# Substitutions in an antibody Fv directed at a charged multivesicular body protein

The target is a charged multivesicular body protein from Pentapetalae: MNLFNKKPDPKEALRDSKRGMQNATRGLEKEIGALQQEEKKLVAEIKRTAKTGNEAATKILARQLIRLRQQIANLQGSRAQMRHAQSSVAVGLKGANKAMETMNKWRLKSK

The starting Fv, numbered sequentially along each chain, is: VH: QVQLQQPGAELVKPGASVKLSCKASGYEFLIYYIHWVKQRPGRGLEWIGRILPLKDKTKYNEKFKSKATLTVDKPSSTAYMQLSSLTSEDSAVYYCAREGDSSPYTFAYWGQGTTLTVSS VL: QAVVTQESALTTSPGETVTLTCRSSTGAVQYFLSANWVQEKPDHLFTGLIGGFNIRVPGVPARFSGSLIGDKAALTITGAQTEDEAIYFCALSGRSYSVFGGGTKLTVL

Every structure and binding outcome described here is a computational prediction rather than a measurement.

## 1. Heavy-chain Asp101 and Pro104

With tyrosine in place of Asp101 and asparagine in place of Pro104, predicted binding is far weaker than in the starting design. Originally, the aspartate grazes target Arg67 and Gln71, and the proline rests against Gln71. The variant cannot be placed reliably, so its contacts are unknown.

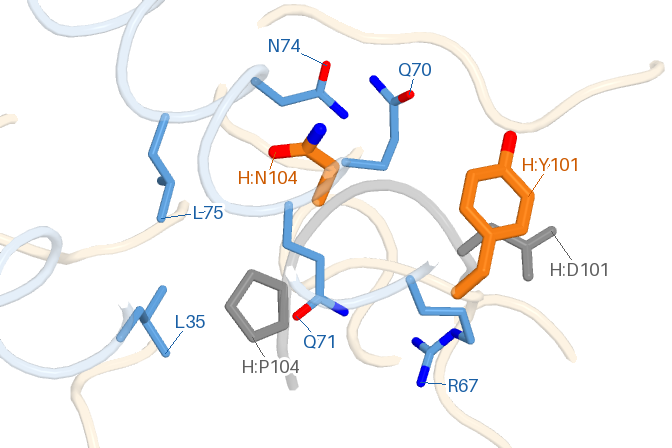
Heavy-chain Tyr101 and Asn104 are overlaid on the starting pose near target Arg67 and Gln71, with old side chains gray, new ones orange and target residues blue. Throughout, dashed lines are the polar contacts of just the one model drawn; the text counts only contacts that most of the models share.

## 2. Heavy-chain Asp101

Per the model, tyrosine in place of Asp101 alone probably enhances recognition, and this variant becomes the current lead. The tyrosine packs against target Arg67, a favorable partner for aromatic rings, and forms a backbone hydrogen bond with target Gln71. The preceding loss therefore points to Asn104, perhaps because the loop needs proline's rigidity.

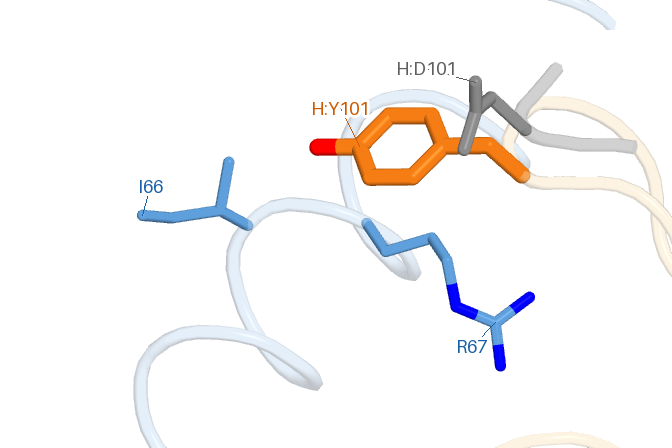
Tyrosine in place of heavy-chain Asp101 is shown beside target Ile66 and Arg67.

## 3. Heavy-chain Ile31, Leu54, Tyr101 and Pro104

Should the binder carry valine in place of both Ile31 and Pro104, tyrosine in place of Leu54 and lysine in place of Tyr101, its affinity is expected to fall sharply. No dependable pose emerges. In the current lead, Ile31, Tyr101 and Pro104 engage the target around Arg67 and Gln71. Disturbing them may be costly, but no substitution is isolated.

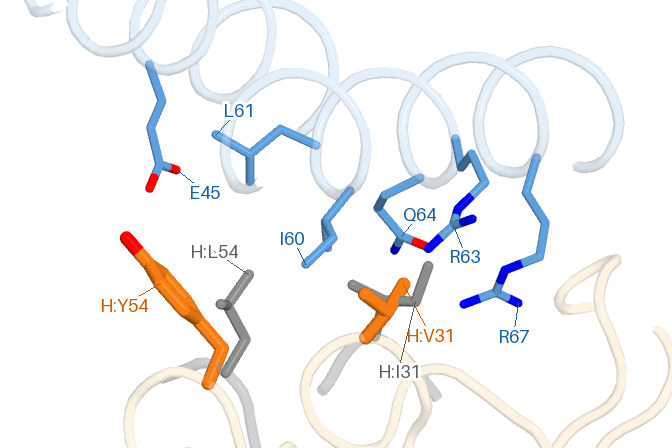
Heavy-chain Val31 and Tyr54 are overlaid on the earlier pose near target Glu45, Leu61 and Gln64.

## 4. Heavy-chain Ser103

With leucine in place of Ser103, modelled binding is about as strong as in the current lead, which is retained. Serine only brushes target Gln71, whereas leucine reaches target Leu75. Light-chain Arg95 meanwhile loses its packing against target Ala34, possibly offsetting the new hydrophobic contact.

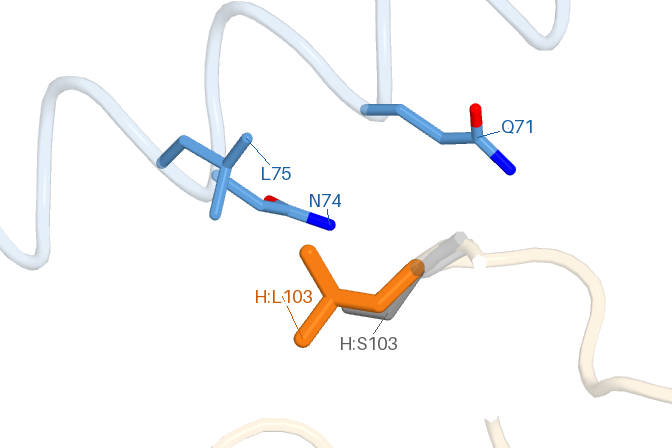
Leucine in place of heavy-chain Ser103 appears with target Gln71, Asn74 and Leu75.

## 5. Heavy-chain Leu54 and light-chain Gln30

In the model, tyrosine in place of Leu54 and alanine in place of Gln30 probably enhance recognition, and both are carried forward. Leucine scarcely reaches target Leu61, while tyrosine lies against it and target Glu45, also hydrogen-bonding to the latter. A hydroxyl-bearing ring plausibly suits this mixed nonpolar and acidic patch. Light-chain position 30 trades target Ala24 for Met82 and may also contribute.

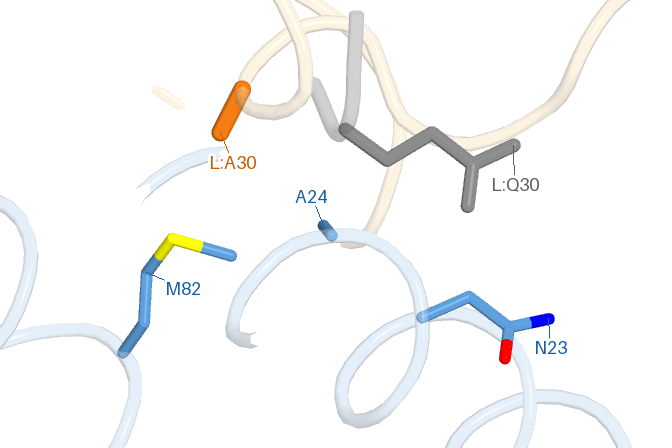
Alanine in place of light-chain Gln30 appears with target Asn23, Ala24 and Met82.

## 6. Heavy-chain Gly100 and light-chain Ile55

Should threonine stand in place of Gly100 and asparagine in place of Ile55, predicted affinity drops steeply. The glycine's backbone hydrogen bond to target Arg67 and the isoleucine's packing against target Asn74 both disappear, and the pose shifts. Branched threonine may distort a turn that glycine permits, although either substitution could be responsible.

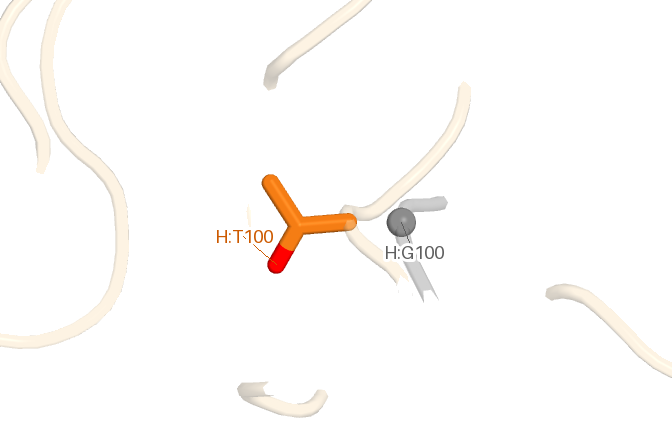
Threonine in place of heavy-chain Gly100 has no target residue near enough to draw.

## 7. Heavy-chain Tyr54 and Lys55

With valine in place of Tyr54 and arginine in place of Lys55, computed binding is weaker than in the current lead. Arginine preserves the salt bridge to target Glu45, but valine gives up the tyrosine's contacts with target Glu45 and Leu61. Its short reach is the likelier cause.

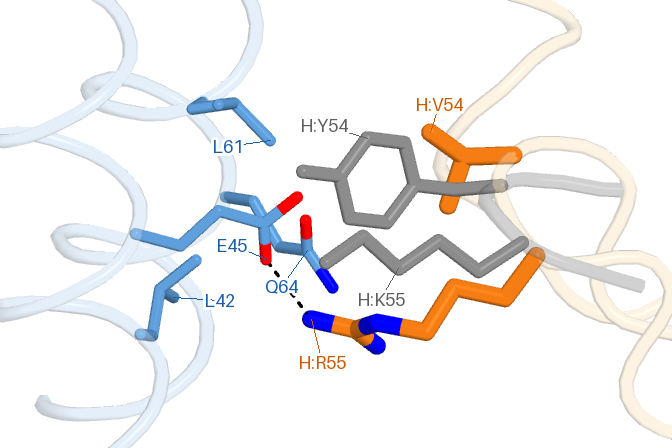
The substituted heavy-chain Val54 and Arg55 appear with target Glu45 and Leu61.

## 8. Heavy-chain Lys57 and Tyr101, light-chain Ala30 and Leu33

Per the model, glutamine in place of Lys57, leucine in place of Tyr101, glycine in place of Ala30 and valine in place of Leu33 probably impair recognition. The heavy chain loses its salt bridge to target Glu38 and the tyrosine's hold on target Arg67 and Gln71. These losses apparently outweigh the light chain's new backbone hydrogen bond to target Gly27 and packing against target Leu75.

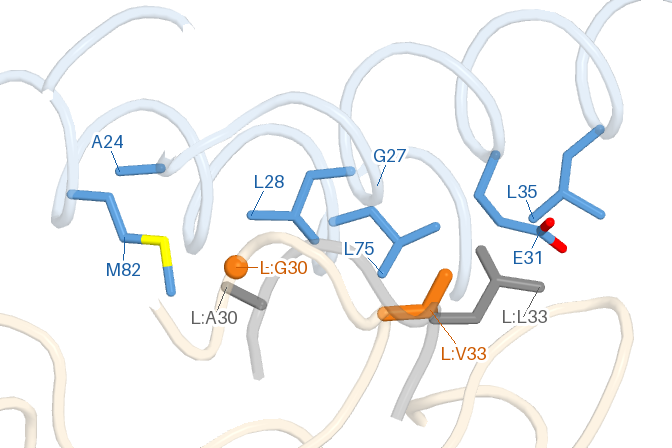
The substituted light-chain Gly30 and Val33 appear with target Gly27, Glu31 and Leu75.

## 9. Heavy-chain Tyr101

Should the binder carry glutamate in place of Tyr101, its affinity is expected to fall sharply. Glutamate gains a salt bridge to target Arg63 and keeps the backbone hydrogen bond to target Gln71, but forfeits both packing and hydrogen bonding with target Arg67. An aromatic surface thus seems more useful here than a complementary charge.

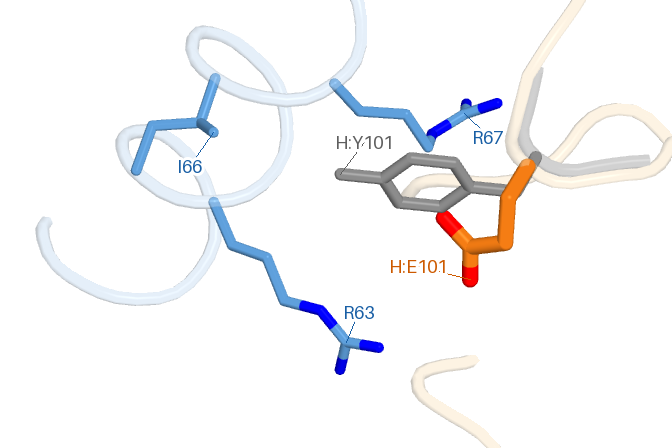
Glutamate in place of heavy-chain Tyr101 appears with target Arg63, Ile66 and Arg67.

## 10. Heavy-chain Tyr54 and Lys55, light-chain Ala30 and Leu33

With threonine in place of Tyr54, glycine in place of Lys55, leucine in place of Ala30 and phenylalanine in place of Leu33, predicted binding is far weaker than in the current lead. Both side chains holding target Glu45 are removed, and bulkier ones enter positions that faced target Met82 and Glu31. Lost anchoring or crowding is plausible, but the pose is too uncertain to tell.

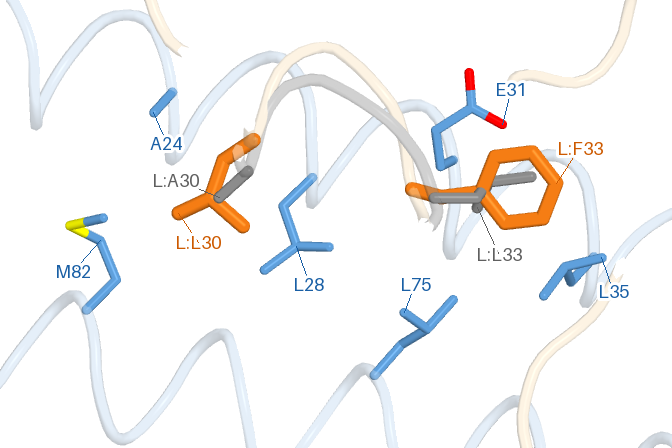
Light-chain Leu30 and Phe33 are overlaid on the earlier pose near target Glu31, Leu75 and Met82.

## 11. Light-chain Tyr31

In the model, glutamate in place of Tyr31 probably leaves recognition intact, and the current lead stands. Packing moves from target Gly27 to Ala24, about a helical turn away, suggesting that this ring is dispensable.

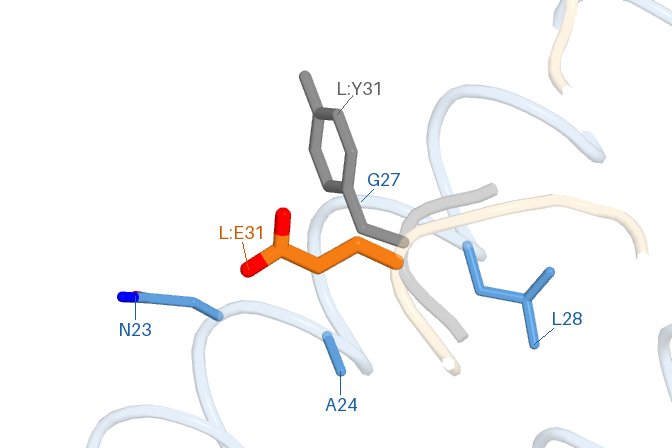
Glutamate in place of light-chain Tyr31 appears with target Ala24 and Gly27.

## 12. Heavy-chain Lys55, light-chain Ala30, Tyr31 and Leu33

Should the binder carry tyrosine in place of Lys55, glycine in place of Ala30, glutamate in place of Tyr31 and isoleucine in place of Leu33, predicted affinity rises. All four are kept.

Heavy-chain Tyr55 replaces the salt bridge to target Glu45 with a hydrogen bond and packing, and removes a positive charge near target Arg48. Light-chain Ile33 retains contact with target Glu31 and adds target Leu75, while the new glycine and glutamate make only glancing contact. Reduced repulsion and added hydrophobic packing may explain the gain, though neither is tested alone.

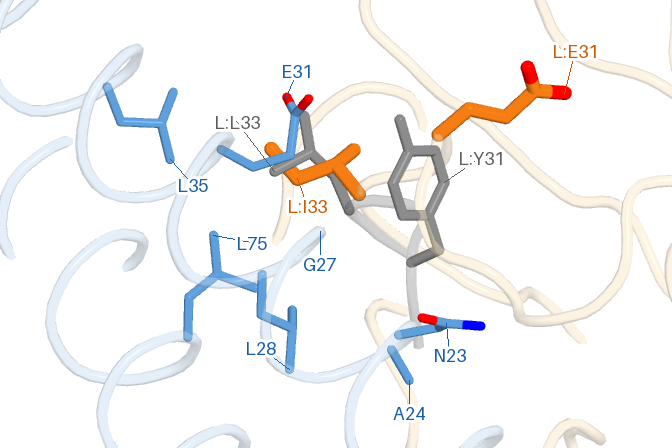
The substituted light-chain Ile33 and Glu31 appear with target Gly27, Glu31 and Leu75.

## 13. Heavy-chain Ser102 and Ser103

With leucine in place of Ser102 and valine in place of Ser103, modelled binding is stronger than in the current lead, and both are adopted. Leucine exchanges a backbone hydrogen bond to target Asn74 for packing against target Gln70 and Asn74, while valine stays peripheral. The pose shifts, and hydrogen bonds form from heavy-chain Tyr101 to target Arg67 and Gln70, and from heavy-chain Tyr105 to target Glu31. Part of the benefit may therefore be indirect.

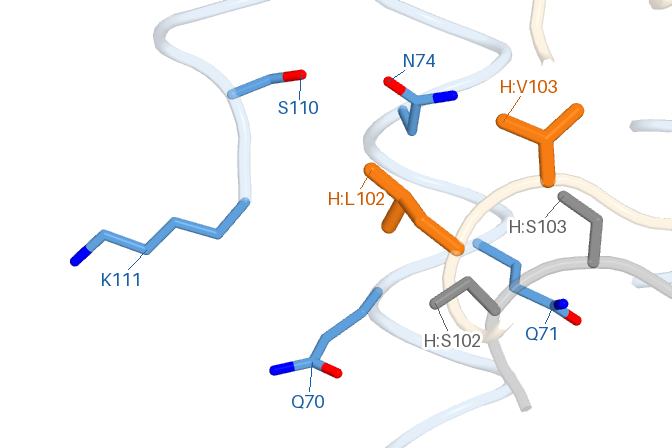
The substituted heavy-chain Leu102 and Val103 appear with target Gln70, Gln71 and Asn74.

## 14. Light-chain Val29 and Asn54

Per the model, isoleucine in place of Val29 and tyrosine in place of Asn54 probably impair recognition severely. Tyrosine finds a new contact with target Gln81, but isoleucine loses the valine's contact with target Met82. As the pose moves, heavy-chain Leu102 leaves target Gln70 and light-chain Ile33 leaves target Gly27, suggesting a poorer overall fit.

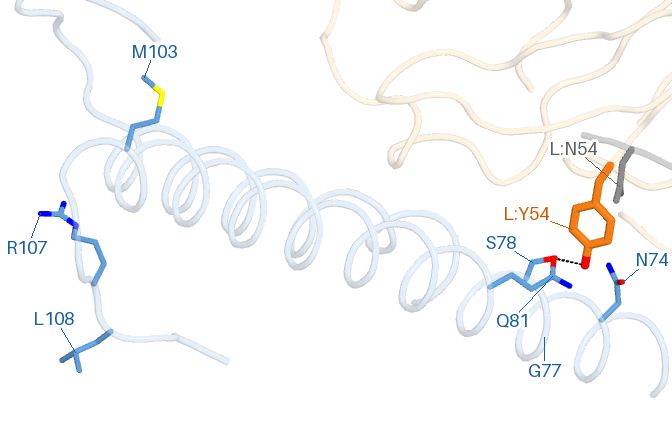
Tyrosine in place of light-chain Asn54 appears with target Ser78 and Gln81.

## 15. Heavy-chain Gly100 and light-chain Ile33

Should arginine stand in place of Gly100 and lysine in place of Ile33, affinity is expected to fall steeply. No trustworthy pose is obtained. In the current lead, the glycine hydrogen-bonds to target Arg67 and the isoleucine nestles among target Gly27, Leu28, Glu31 and Leu75. Long, positive side chains could be repelled at the first site or poorly accommodated by the leucines at the second.

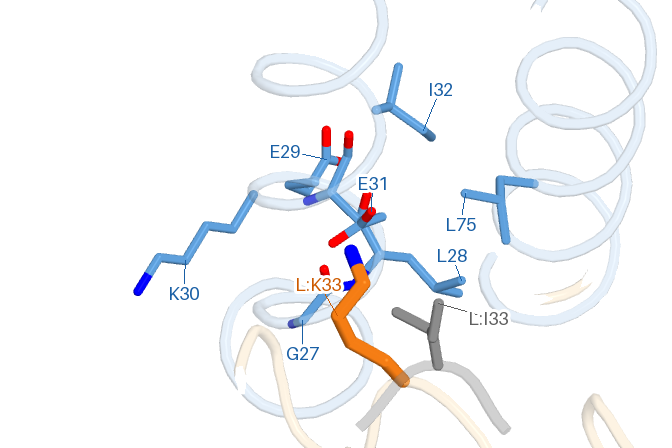
Light-chain Lys33 is overlaid on the earlier pose near target Leu28, Glu31 and Leu75.

## Final design and target preferences

Variant 13 is the best overall, with a confidently modelled interface and far better predicted binding than the start: VH: QVQLQQPGAELVKPGASVKLSCKASGYEFLIYYIHWVKQRPGRGLEWIGRILPYYDKTKYNEKFKSKATLTVDKPSSTAYMQLSSLTSEDSAVYYCAREGYLVPYTFAYWGQGTTLTVSS VL: QAVVTQESALTTSPGETVTLTCRSSTGAVGEFISANWVQEKPDHLFTGLIGGFNIRVPGVPARFSGSLIGDKAALTITGAQTEDEAIYFCALSGRSYSVFGGGTKLTVL

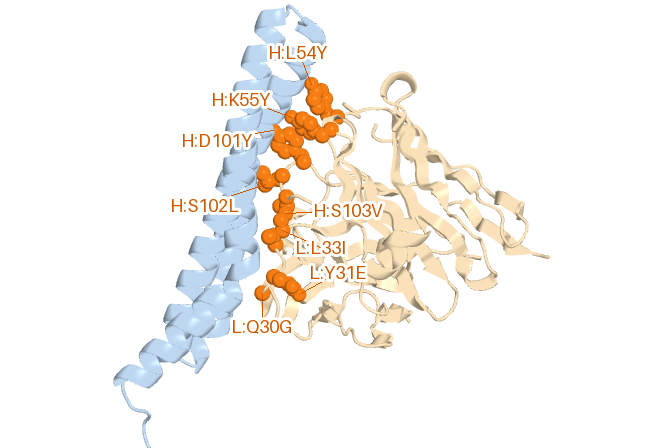
The final complex shows the target in pale blue, the binder in pale orange and side chains differing from the start as orange spheres.

The predictions favor surrounding target Arg67 with the heavy chain's aromatic Tyr32 and Tyr101, a salt bridge from Glu99, and backbone hydrogen bonds from Ile31 and Gly100. Tyr101 has the clearest support, having been tested alone. Nearby, heavy-chain Leu102 and Pro104 supply nonpolar packing.

Evidence from combined substitutions favors tyrosines at heavy-chain positions 54 and 55 against target Glu45, and a positive heavy-chain Lys57 opposite target Glu38. In the light chain, it favors compact Val29 against target Met82, glycine at position 30 for close backbone contact, and aliphatic Ile33 against target Leu28 and Leu75.

The predictions disfavor acidic residues at heavy-chain position 101 and, less directly, replacing heavy-chain Gly100 or Pro104 or shortening heavy-chain Tyr54. A new salt bridge or peripheral contact appears not to repay the loss of established packing.